A minibinder for the Fic protein of Hyphomicrobiales

The target was filamentation induced by cAMP protein Fic, from Hyphomicrobiales, or possibly one domain of it: MNASSRQRQFRRNWLSYVVLSIRAGTLLPGTPTIPDQIVDSRIPYFDALDAADLAWRKGRLDVSKMETLLGSLLAHQLAGFYRSVGGRLPE

The starting design was a minibinder of 90 residues: MSRKELRKEIKKVAEEIVKNPKNAKEILKKSKLSKLASKLAYMFLGYHVARKFFKELDAVEKKYGKDSPEAKELREEHFEPLFIIMDRIA

Predicted starting complex, target first:
């Protein structure tokens, strides 16, 4: 496999892998889903992405702002799931 | 973790979060789901970086050719960093 062919395979595999991984991460139960919440409120997502991208361009792998945001969105999705299966809030 | 174990952990964590929403961050951090938010964060960054790189590479290849010094330099600059992000997702 030559360098040009390896590049095309890497590009196709990388984009496919990332897309599938994002979809797999959002196949968790509950609504609103993480994608639903991002579409509904995009500014916090873009701010977190810009922070990670800026750190990465400076040579640091730092996704902490996105981790915090996605943690809160995940919690909201799971809370929705709990309520949908007939769970009740304790006192 | 099996699918049954995952479903059980999700139900447990979801219940705990609803019962103590202000503690949701700590509940997730201590759970068996602790790395999920982090993996998603790396996935979103990886997609963003990869998409920008491939758009820029397409433009450079059209202008200068696939085997041009410009295209080669761009690939060398970005391939290793992308592998680093991919390793964090796996």
């Amino acid at each position: 496999m030559n360098a040009s062919s390896r590049q095309r395979q890497f590009r196709r595999n990388w984009l496919s892998y990332v897309v599938l991984s994002i979809r797999a991460g959002t196949l968790l139960p509950g609504t609103p889903t993480i994608p639903d919440q991002i579409v509904d409120s995009r500014i916090p997502y873009f701010d977190a992405l810009d922070a990670a991208d800026l750190a990465w361009r400076k040579g640091r792998l730092d996704v902490s702002k996105m981790e915090t945001l996605l943690g809160s969105l995940l919690a909201h999705q799971l809370a929705g799931f709990y309520r949908s299966v007939g769970g009740r809030l304790p006192e | 973790m099996s699918r049954k174990e995952l479903r059980k952990e999700i139900k447990k964590v979801a219940e705990e979060i609803v019962k103590n929403p202000k503690n949701a961050k700590e509940i997730l951090k201590k759970s068996k789901l602790s790395k999920l938010a982090s993996k998603l964060a790396y996935m979103f960054l990886g997609y963003h970086v990869a998409r920008k790189f491939f758009k820029e590479l397409d433009a450079v290849e059209k202008k200068y050719g696939k085997d041009s010094p410009e295209a080669k330099e761009l690939r060398e600059e970005h391939f290793e960093p992308l592998f680093i992000i991919m390793d964090r997702i796996a």

The site was largely helical. Binder helices 1 and 2 covered the target around Leu74, Leu78 and Tyr82, helix 3 crossed Val63, Tyr45 and Asp53, and helix 4 met Phe10, Trp14 and Trp56. All structures were modeled, so every effect on binding should be read as a prediction rather than a measurement. Each mutant was made from, and compared with, the working design, meaning the best binder up to that point.

The first mutant combined Val18Leu, Val49Ile, Leu57Gln and Leu82Tyr, and ranked far worse. Val18 had rested against the target's Ala79, Tyr82 and Leu89, Val49 against its Trp56, and Leu82 against its Phe10 and Trp14, while Leu57 grazed its Gln7. Added bulk may have crowded these hydrophobic contacts, but the mutant could not be placed reliably on the target.

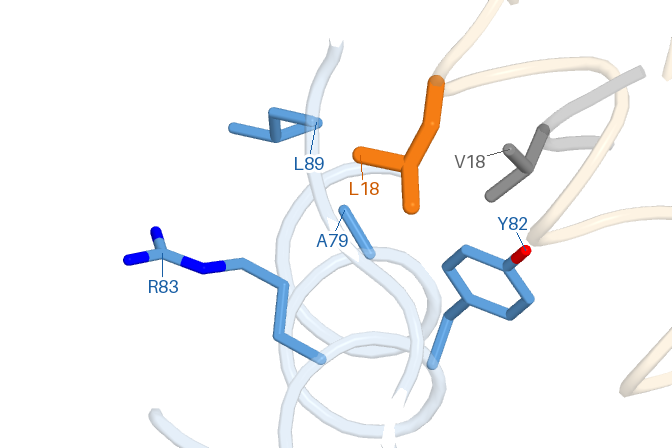
Val18Leu is shown with the old side chain gray, the new one orange, and target Ala79, Tyr82, Arg83 and Leu89 blue. Only one of the repeated predictions is pictured each time, with dashes for its possible hydrogen bonds; the text follows the consensus of the predictions, so the two can differ.

Lys66Tyr, in a binder loop, left the ranking about the same and was not kept. It removed a positive charge near target Arg8, hydrogen bonded to the target backbone at Ala3 and Ser4, and touched Gln7 nearby. Helix 3 meanwhile lost contacts with target Asp53, Trp56 and Leu70, perhaps offsetting these additions.

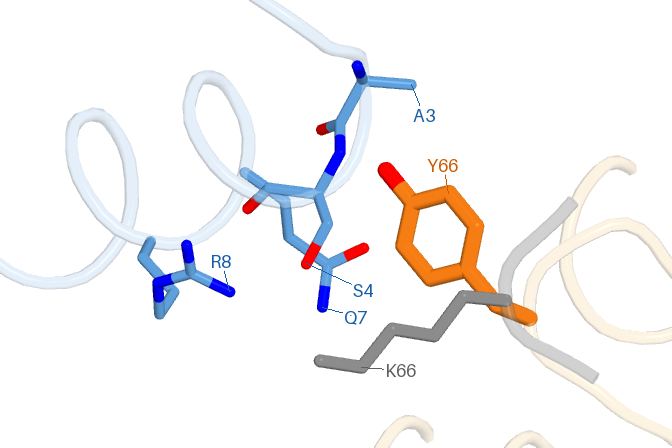
Lys66Tyr is shown beside target Ala3, Ser4, Gln7 and Arg8.

Ala41Asn with Arg75Leu gave a far poorer predicted binder. Ala41, in helix 3, had fitted against target Val63, Met66 and Glu67, and Arg75, in helix 4, had hydrogen bonded to target Gln7. An amide may not fit where a methyl group did, and leucine cannot make that bond, but no dependable complex emerged to show which mattered.

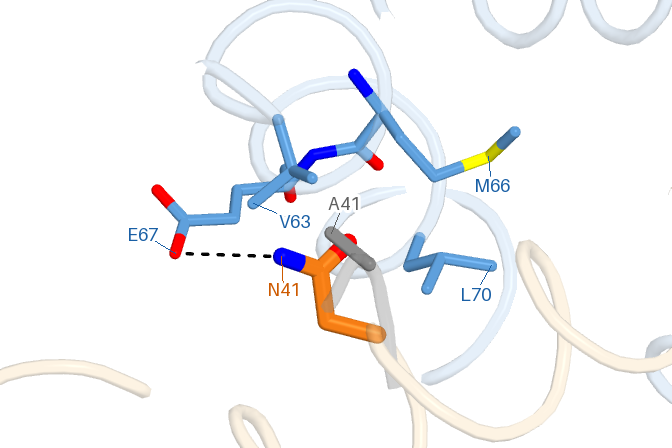
Ala41Asn appears with target Val63, Met66, Glu67 and Leu70.

Phe44Trp and Lys52Phe, both in helix 3, brought a large predicted loss and left the binding mode uncertain. Phe44 had lain against target Tyr45 and Leu70, where an indole may be too bulky. Lys52 had formed a salt bridge with target Asp53, which phenylalanine cannot do.

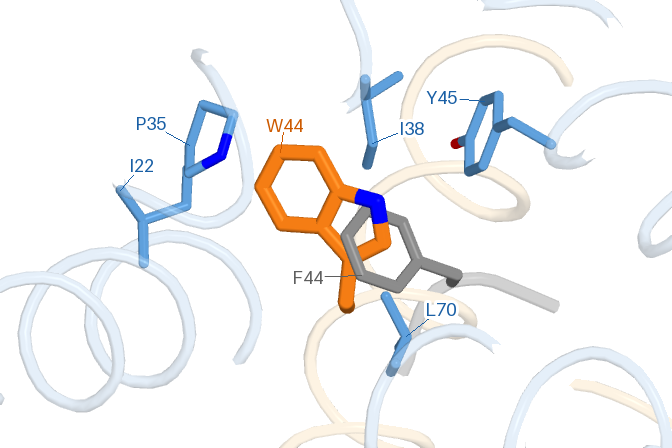
Phe44Trp is drawn among target Ile22, Pro35, Ile38, Tyr45 and Leu70.

The mutant carrying Phe44Tyr and Arg88Met ranked worse. Tyr44 retained target Tyr45 and Leu70 as neighbors and also reached Ile34 and Ile38, whereas Met88, in helix 4, gave up most of the arginine's contact with target Leu61. Other helix 3 contacts with target Asp53, Trp56 and Leu70 also disappeared. Wider contact at one position thus did not ensure a better design.

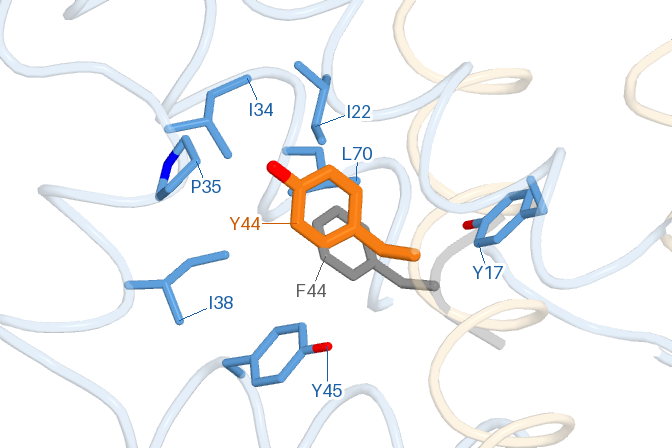
Phe44Tyr is shown with target Tyr17, Ile22, Ile34, Pro35, Ile38, Tyr45 and Leu70.

With Ala14Leu and Tyr42Lys, the design was far less likely to bind, by the model. Ala14, in helix 1, had sat against target Leu78 and Tyr82, and Tyr42, in helix 3, had covered target Leu61 and Val63. No trustworthy arrangement was found, so crowding by the leucine and a charge on a nonpolar patch both remained possible causes.

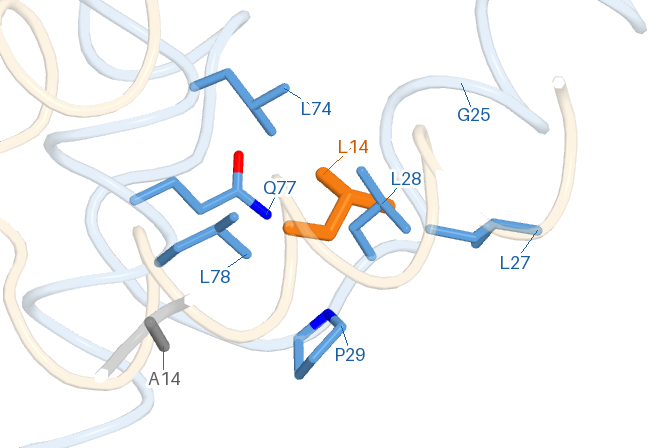
Ala14Leu is overlaid on the working design's pose, near target Leu27, Leu28, Pro29, Leu74 and Leu78.

Ile85Phe and Arg88Phe, in helix 4, together ranked far worse. The original residues had leaned on target Trp56 and Leu61, respectively. Although phenylalanine suits such partners chemically, two rigid rings a helical turn apart may have lacked room. The model could not position this mutant with confidence.

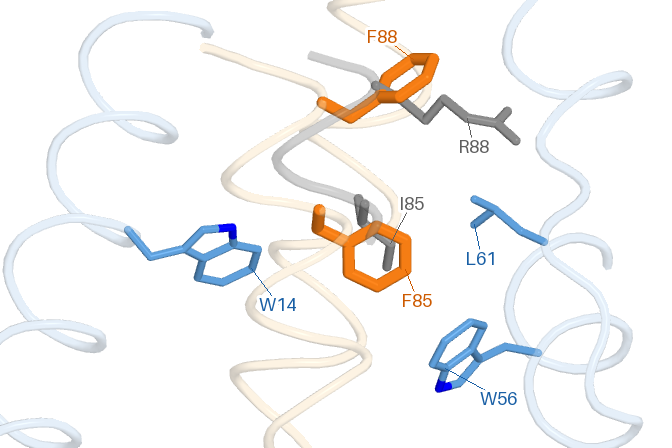
Ile85Phe and Arg88Phe appear with target Trp14, Trp56 and Leu61.

Glu61Gln, in helix 3, made no appreciable difference to the ranking and was set aside. Target Gln7 lost its hydrogen bonds to binder positions 61 and 75, while binder His48 gained one to target Asp53. The bonds to Gln7 were probably worth little, as is common where water can replace a polar partner.

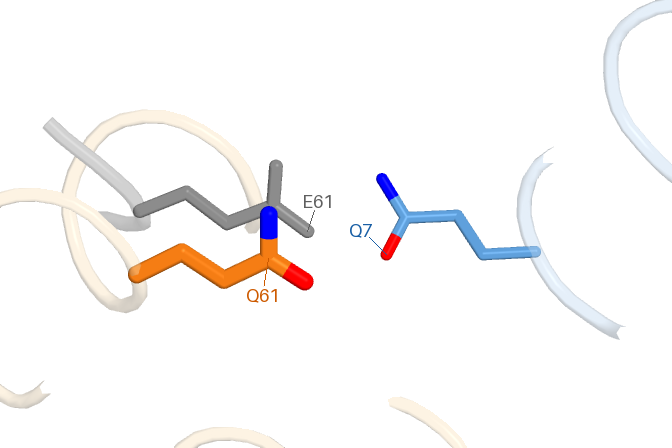
Glu61Gln is drawn next to target Gln7.

The combination of Ile17Asp, Met43Phe, Leu57Ser and Ala90Ile produced a large predicted loss, with no well-defined complex. Ile17 had touched target Ala75, so aspartate may have put a charge into a nonpolar contact. Met43 had met target Ser21, where a ring would adapt less readily. Leu57 and Ala90 had made little or no target contact, though changing them could have affected the binder's fold.

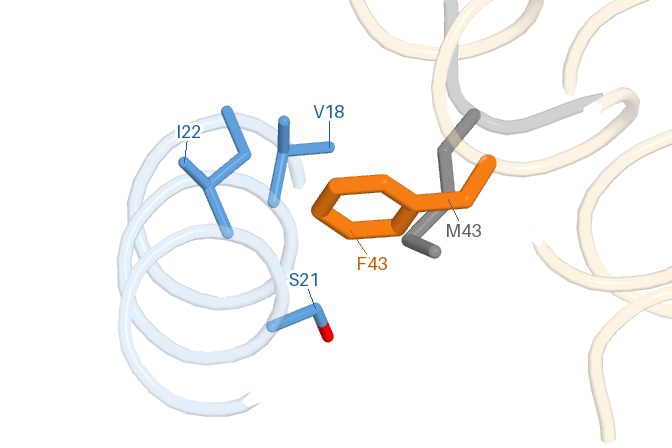
Met43Phe is shown with target Val18, Ser21 and Ile22.

His48Lys, in helix 3, ranked level with the working design and was not adopted. The lysine stayed against target Leu49 and Asp53 and formed salt bridges with Asp50 and Asp53. However, binder Lys52 lost its own bridge to Asp53, and hydrogen bonds to target Gln7 disappeared, suggesting an exchange of polar interactions with no net benefit.

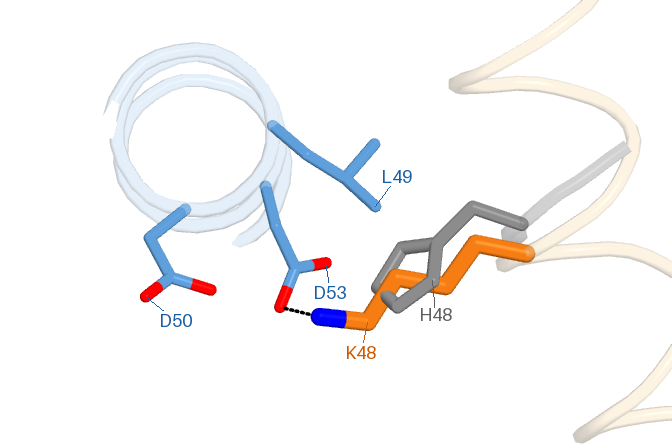
His48Lys appears beside target Leu49, Asp50 and Asp53.

Lys52Arg gave a better predicted binder, which became the working design. Like lysine, arginine paired with target Asp53 while lying near the positive charge of target Arg57. Elsewhere, binder Leu45 reached target Asp53 and binder Met86 reached target Phe10, while some other contacts lapsed. With the partners at position 52 unchanged, the contacts did not clearly explain the gain.

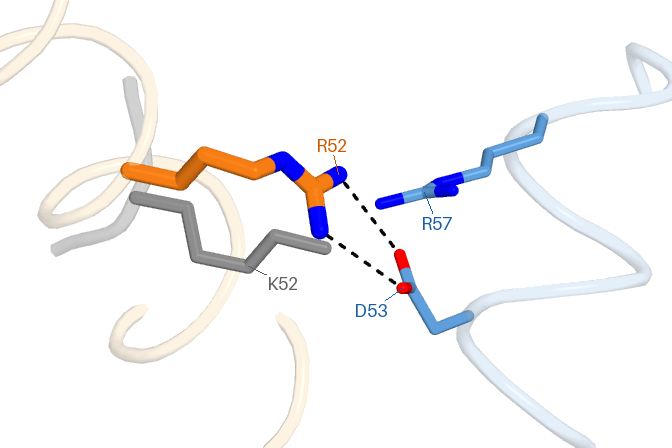
Lys52Arg is drawn with target Asp53 and Arg57.

Lys11Phe in helix 1 and Ala37Leu in helix 3 yielded a predicted gain, and both were carried forward. Where Lys11 had touched target Leu89, the ring also lay against Tyr82, Gly87 and Arg88. Leu37 extended the alanine's contact with target Leu70 to Gly71 and Leu74. Binder Glu15 and Arg7 also gained hydrogen bonds, to target Tyr82 and the Pro90 backbone respectively. Either substitution, or both, may have helped by burying more nonpolar surface.

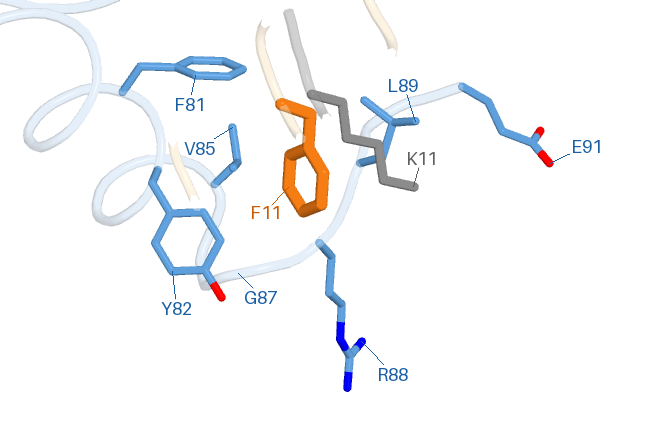
Lys11Phe is shown among target Phe81, Tyr82, Val85, Gly87, Arg88, Leu89 and Glu91.

Leu33Gly with Ile85Thr made binding far less likely, by the model, and the binder's placement became unreliable. Leu33 had only brushed target Leu78, but glycine could have destabilized helix 3. Threonine at position 85 offered target Trp56 a smaller, more polar partner than isoleucine had.

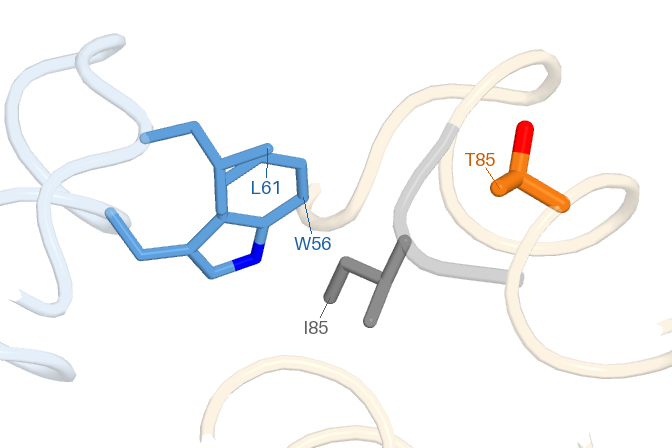
Ile85Thr is overlaid on the working design's pose, beside target Trp56 and Leu61.

A mutant bearing Tyr42Arg, Leu45Tyr, Arg52Glu and Phe54Leu, all in helix 3, ranked worse. Tyr45 added contacts with target Trp56 and Leu61 and a hydrogen bond to Asp53. Against this, Arg42 largely withdrew from target Leu61 and Val63, Glu52 lost the salt bridge to target Asp53, and Leu54 no longer reached target Arg11. These losses apparently outweighed anything the new tyrosine offered.

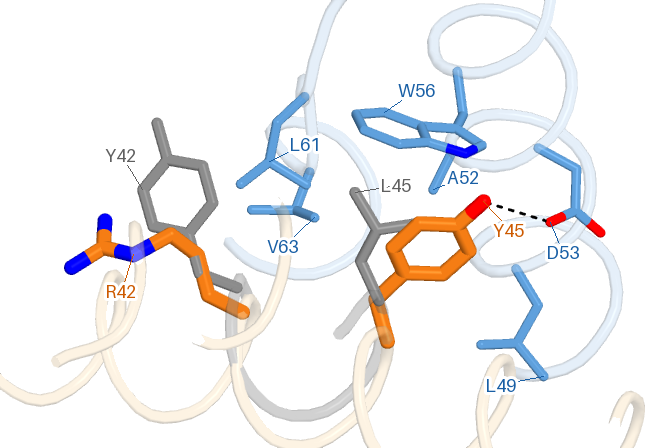
Leu45Tyr and Tyr42Arg appear with target Leu49, Ala52, Asp53, Trp56, Leu61 and Val63.

Phe44Gln, Gly46Ala, Ala50Gly and Arg75Phe together ranked better, and all entered the working design. Gln44 gave up the ring's contact with target Leu70 but hydrogen bonded to Tyr45 and touched Met66. Ala46 made a backbone hydrogen bond to target Trp14, which the glycine had scarcely reached, while Gly50 lost most of its contact with that ring. In helix 4, Phe75 traded a hydrogen bond to target Gln7 for packing against Arg6, Gln7 and Phe10. Better polar pairing and added aromatic contact were both plausible causes, but no substitution was tested alone.

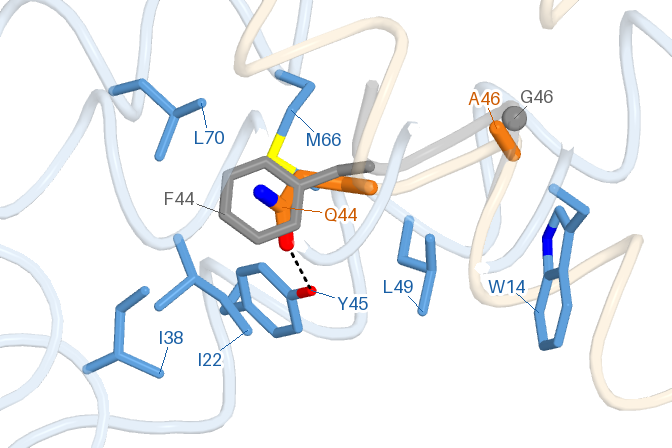
Phe44Gln and Gly46Ala are drawn with target Trp14, Ile22, Ile38, Tyr45, Leu49, Met66 and Leu70.

Ala41Ser was a far poorer predicted binder, for which no convincing complex was obtained. The substitution added only a hydroxyl to the methyl group lodged against target Val63, Met66 and Glu67. That space probably had little tolerance for extra size or polarity, a reading also consistent with the earlier mutant containing Ala41Asn.

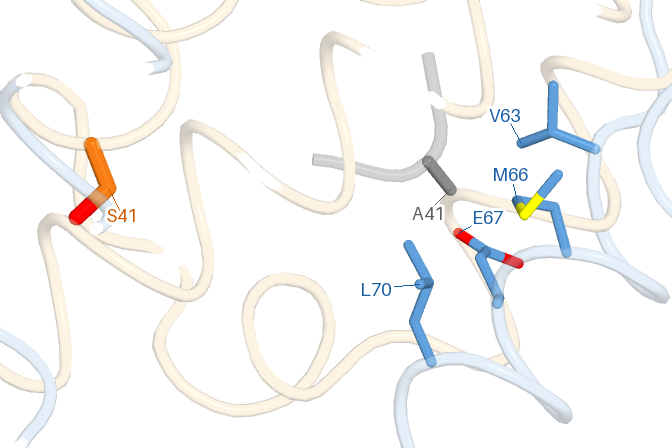
Ala41Ser is overlaid on the working design's pose, among target Val63, Met66, Glu67 and Leu70.

Leu45Ile paired with Ala46Ile led to a predicted loss. Ile45 kept target Ala52 and Val63 but shifted from Asp53 and Trp56 toward Leu49 and Met66. Ile46 preserved the backbone bond to target Trp14 without gaining a partner. Adjacent beta-branched residues may have sat poorly in helix 3, whose Met43 and His48 lost contact with target Val18 and Asp53.

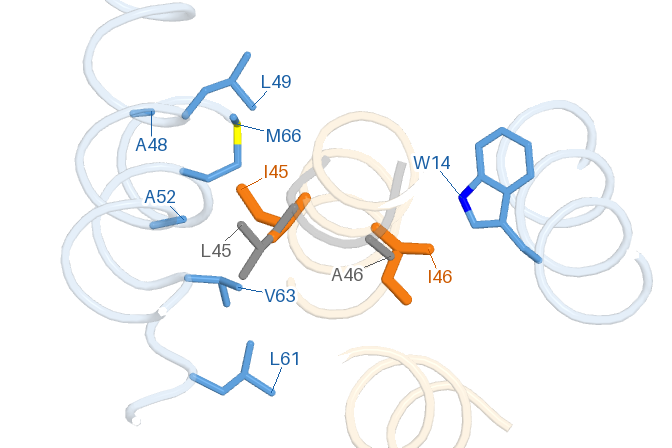
Leu45Ile and Ala46Ile are shown with target Trp14, Ala48, Leu49, Ala52, Leu61, Val63 and Met66.

After Arg52Asn the ranking was essentially unchanged, and arginine was retained. Asparagine made no steady target contact, shedding both the attraction to target Asp53 and the repulsion from target Arg57. These may have roughly canceled, which cautions against crediting the salt bridge for the earlier gain from Lys52Arg.

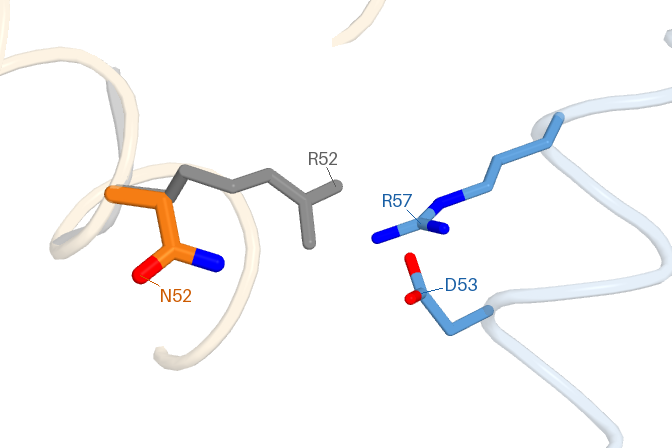
Arg52Asn appears with target Asp53 and Arg57.

Lys19Leu, in helix 1, gave neither a predicted gain nor a loss and was not kept. The lysine had only skimmed target Tyr82, and leucine found no lasting partner. Added hydrophobicity presumably achieved little at a position so marginal to the interface.

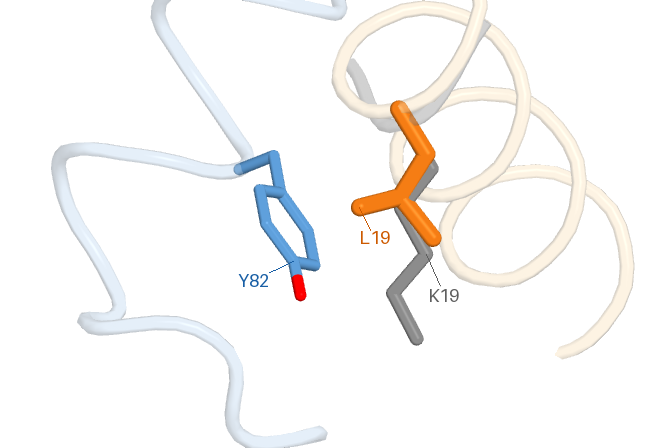
Lys19Leu is drawn near target Tyr82.

The best design overall carried Lys11Phe, Ala37Leu, Phe44Gln, Gly46Ala, Ala50Gly, Lys52Arg and Arg75Phe. It ranked far better than the start, and its interface was predicted with confidence.

Its sequence was: MSRKELRKEIFKVAEEIVKNPKNAKEILKKSKLSKLLSKLAYMQLAYHVGRRFFKELDAVEKKYGKDSPEAKELFEEHFEPLFIIMDRIA

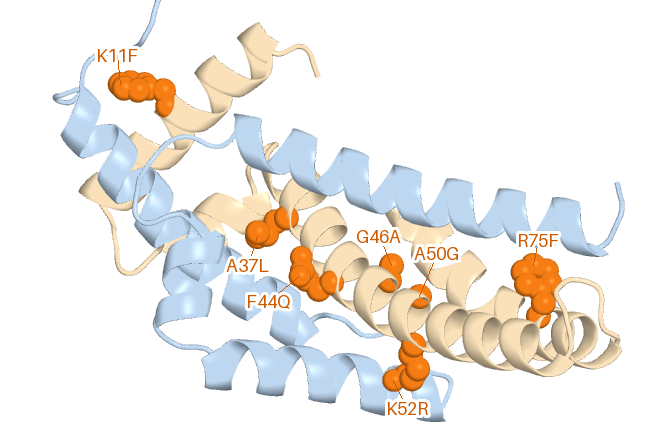
The final complex is shown with the target pale blue, the binder pale orange, and side chains that differ from the start as orange spheres.

For this target, the predictions favored a broad, mostly nonpolar interface centered on binder helix 3. They favored Phe11 against target Tyr82 and Leu89, Leu37 against target Leu70, and Phe75 against target Phe10, along with a polar Gln44 beside target Tyr45 and a small Ala46 beside target Trp14, although each arrived with other substitutions. Near target Asp53, arginine ranked above lysine at position 52, yet its salt bridge was dispensable. The changes tried at binder positions 19, 48, 61 and 66 mattered little.

The clearest preference was for alanine at binder position 41, where even serine caused a large predicted loss. Evidence from combined substitutions also favored keeping Ala14 small, Tyr42 over target Leu61 and Val63, and the aliphatic Leu45 and Ile85 against target Trp56. The changes to avoid, by the model, were larger rings at position 44, extra bulk at already close contacts, and polar or charged replacements for the side chains covering the target's Trp56, Leu61 and Val63.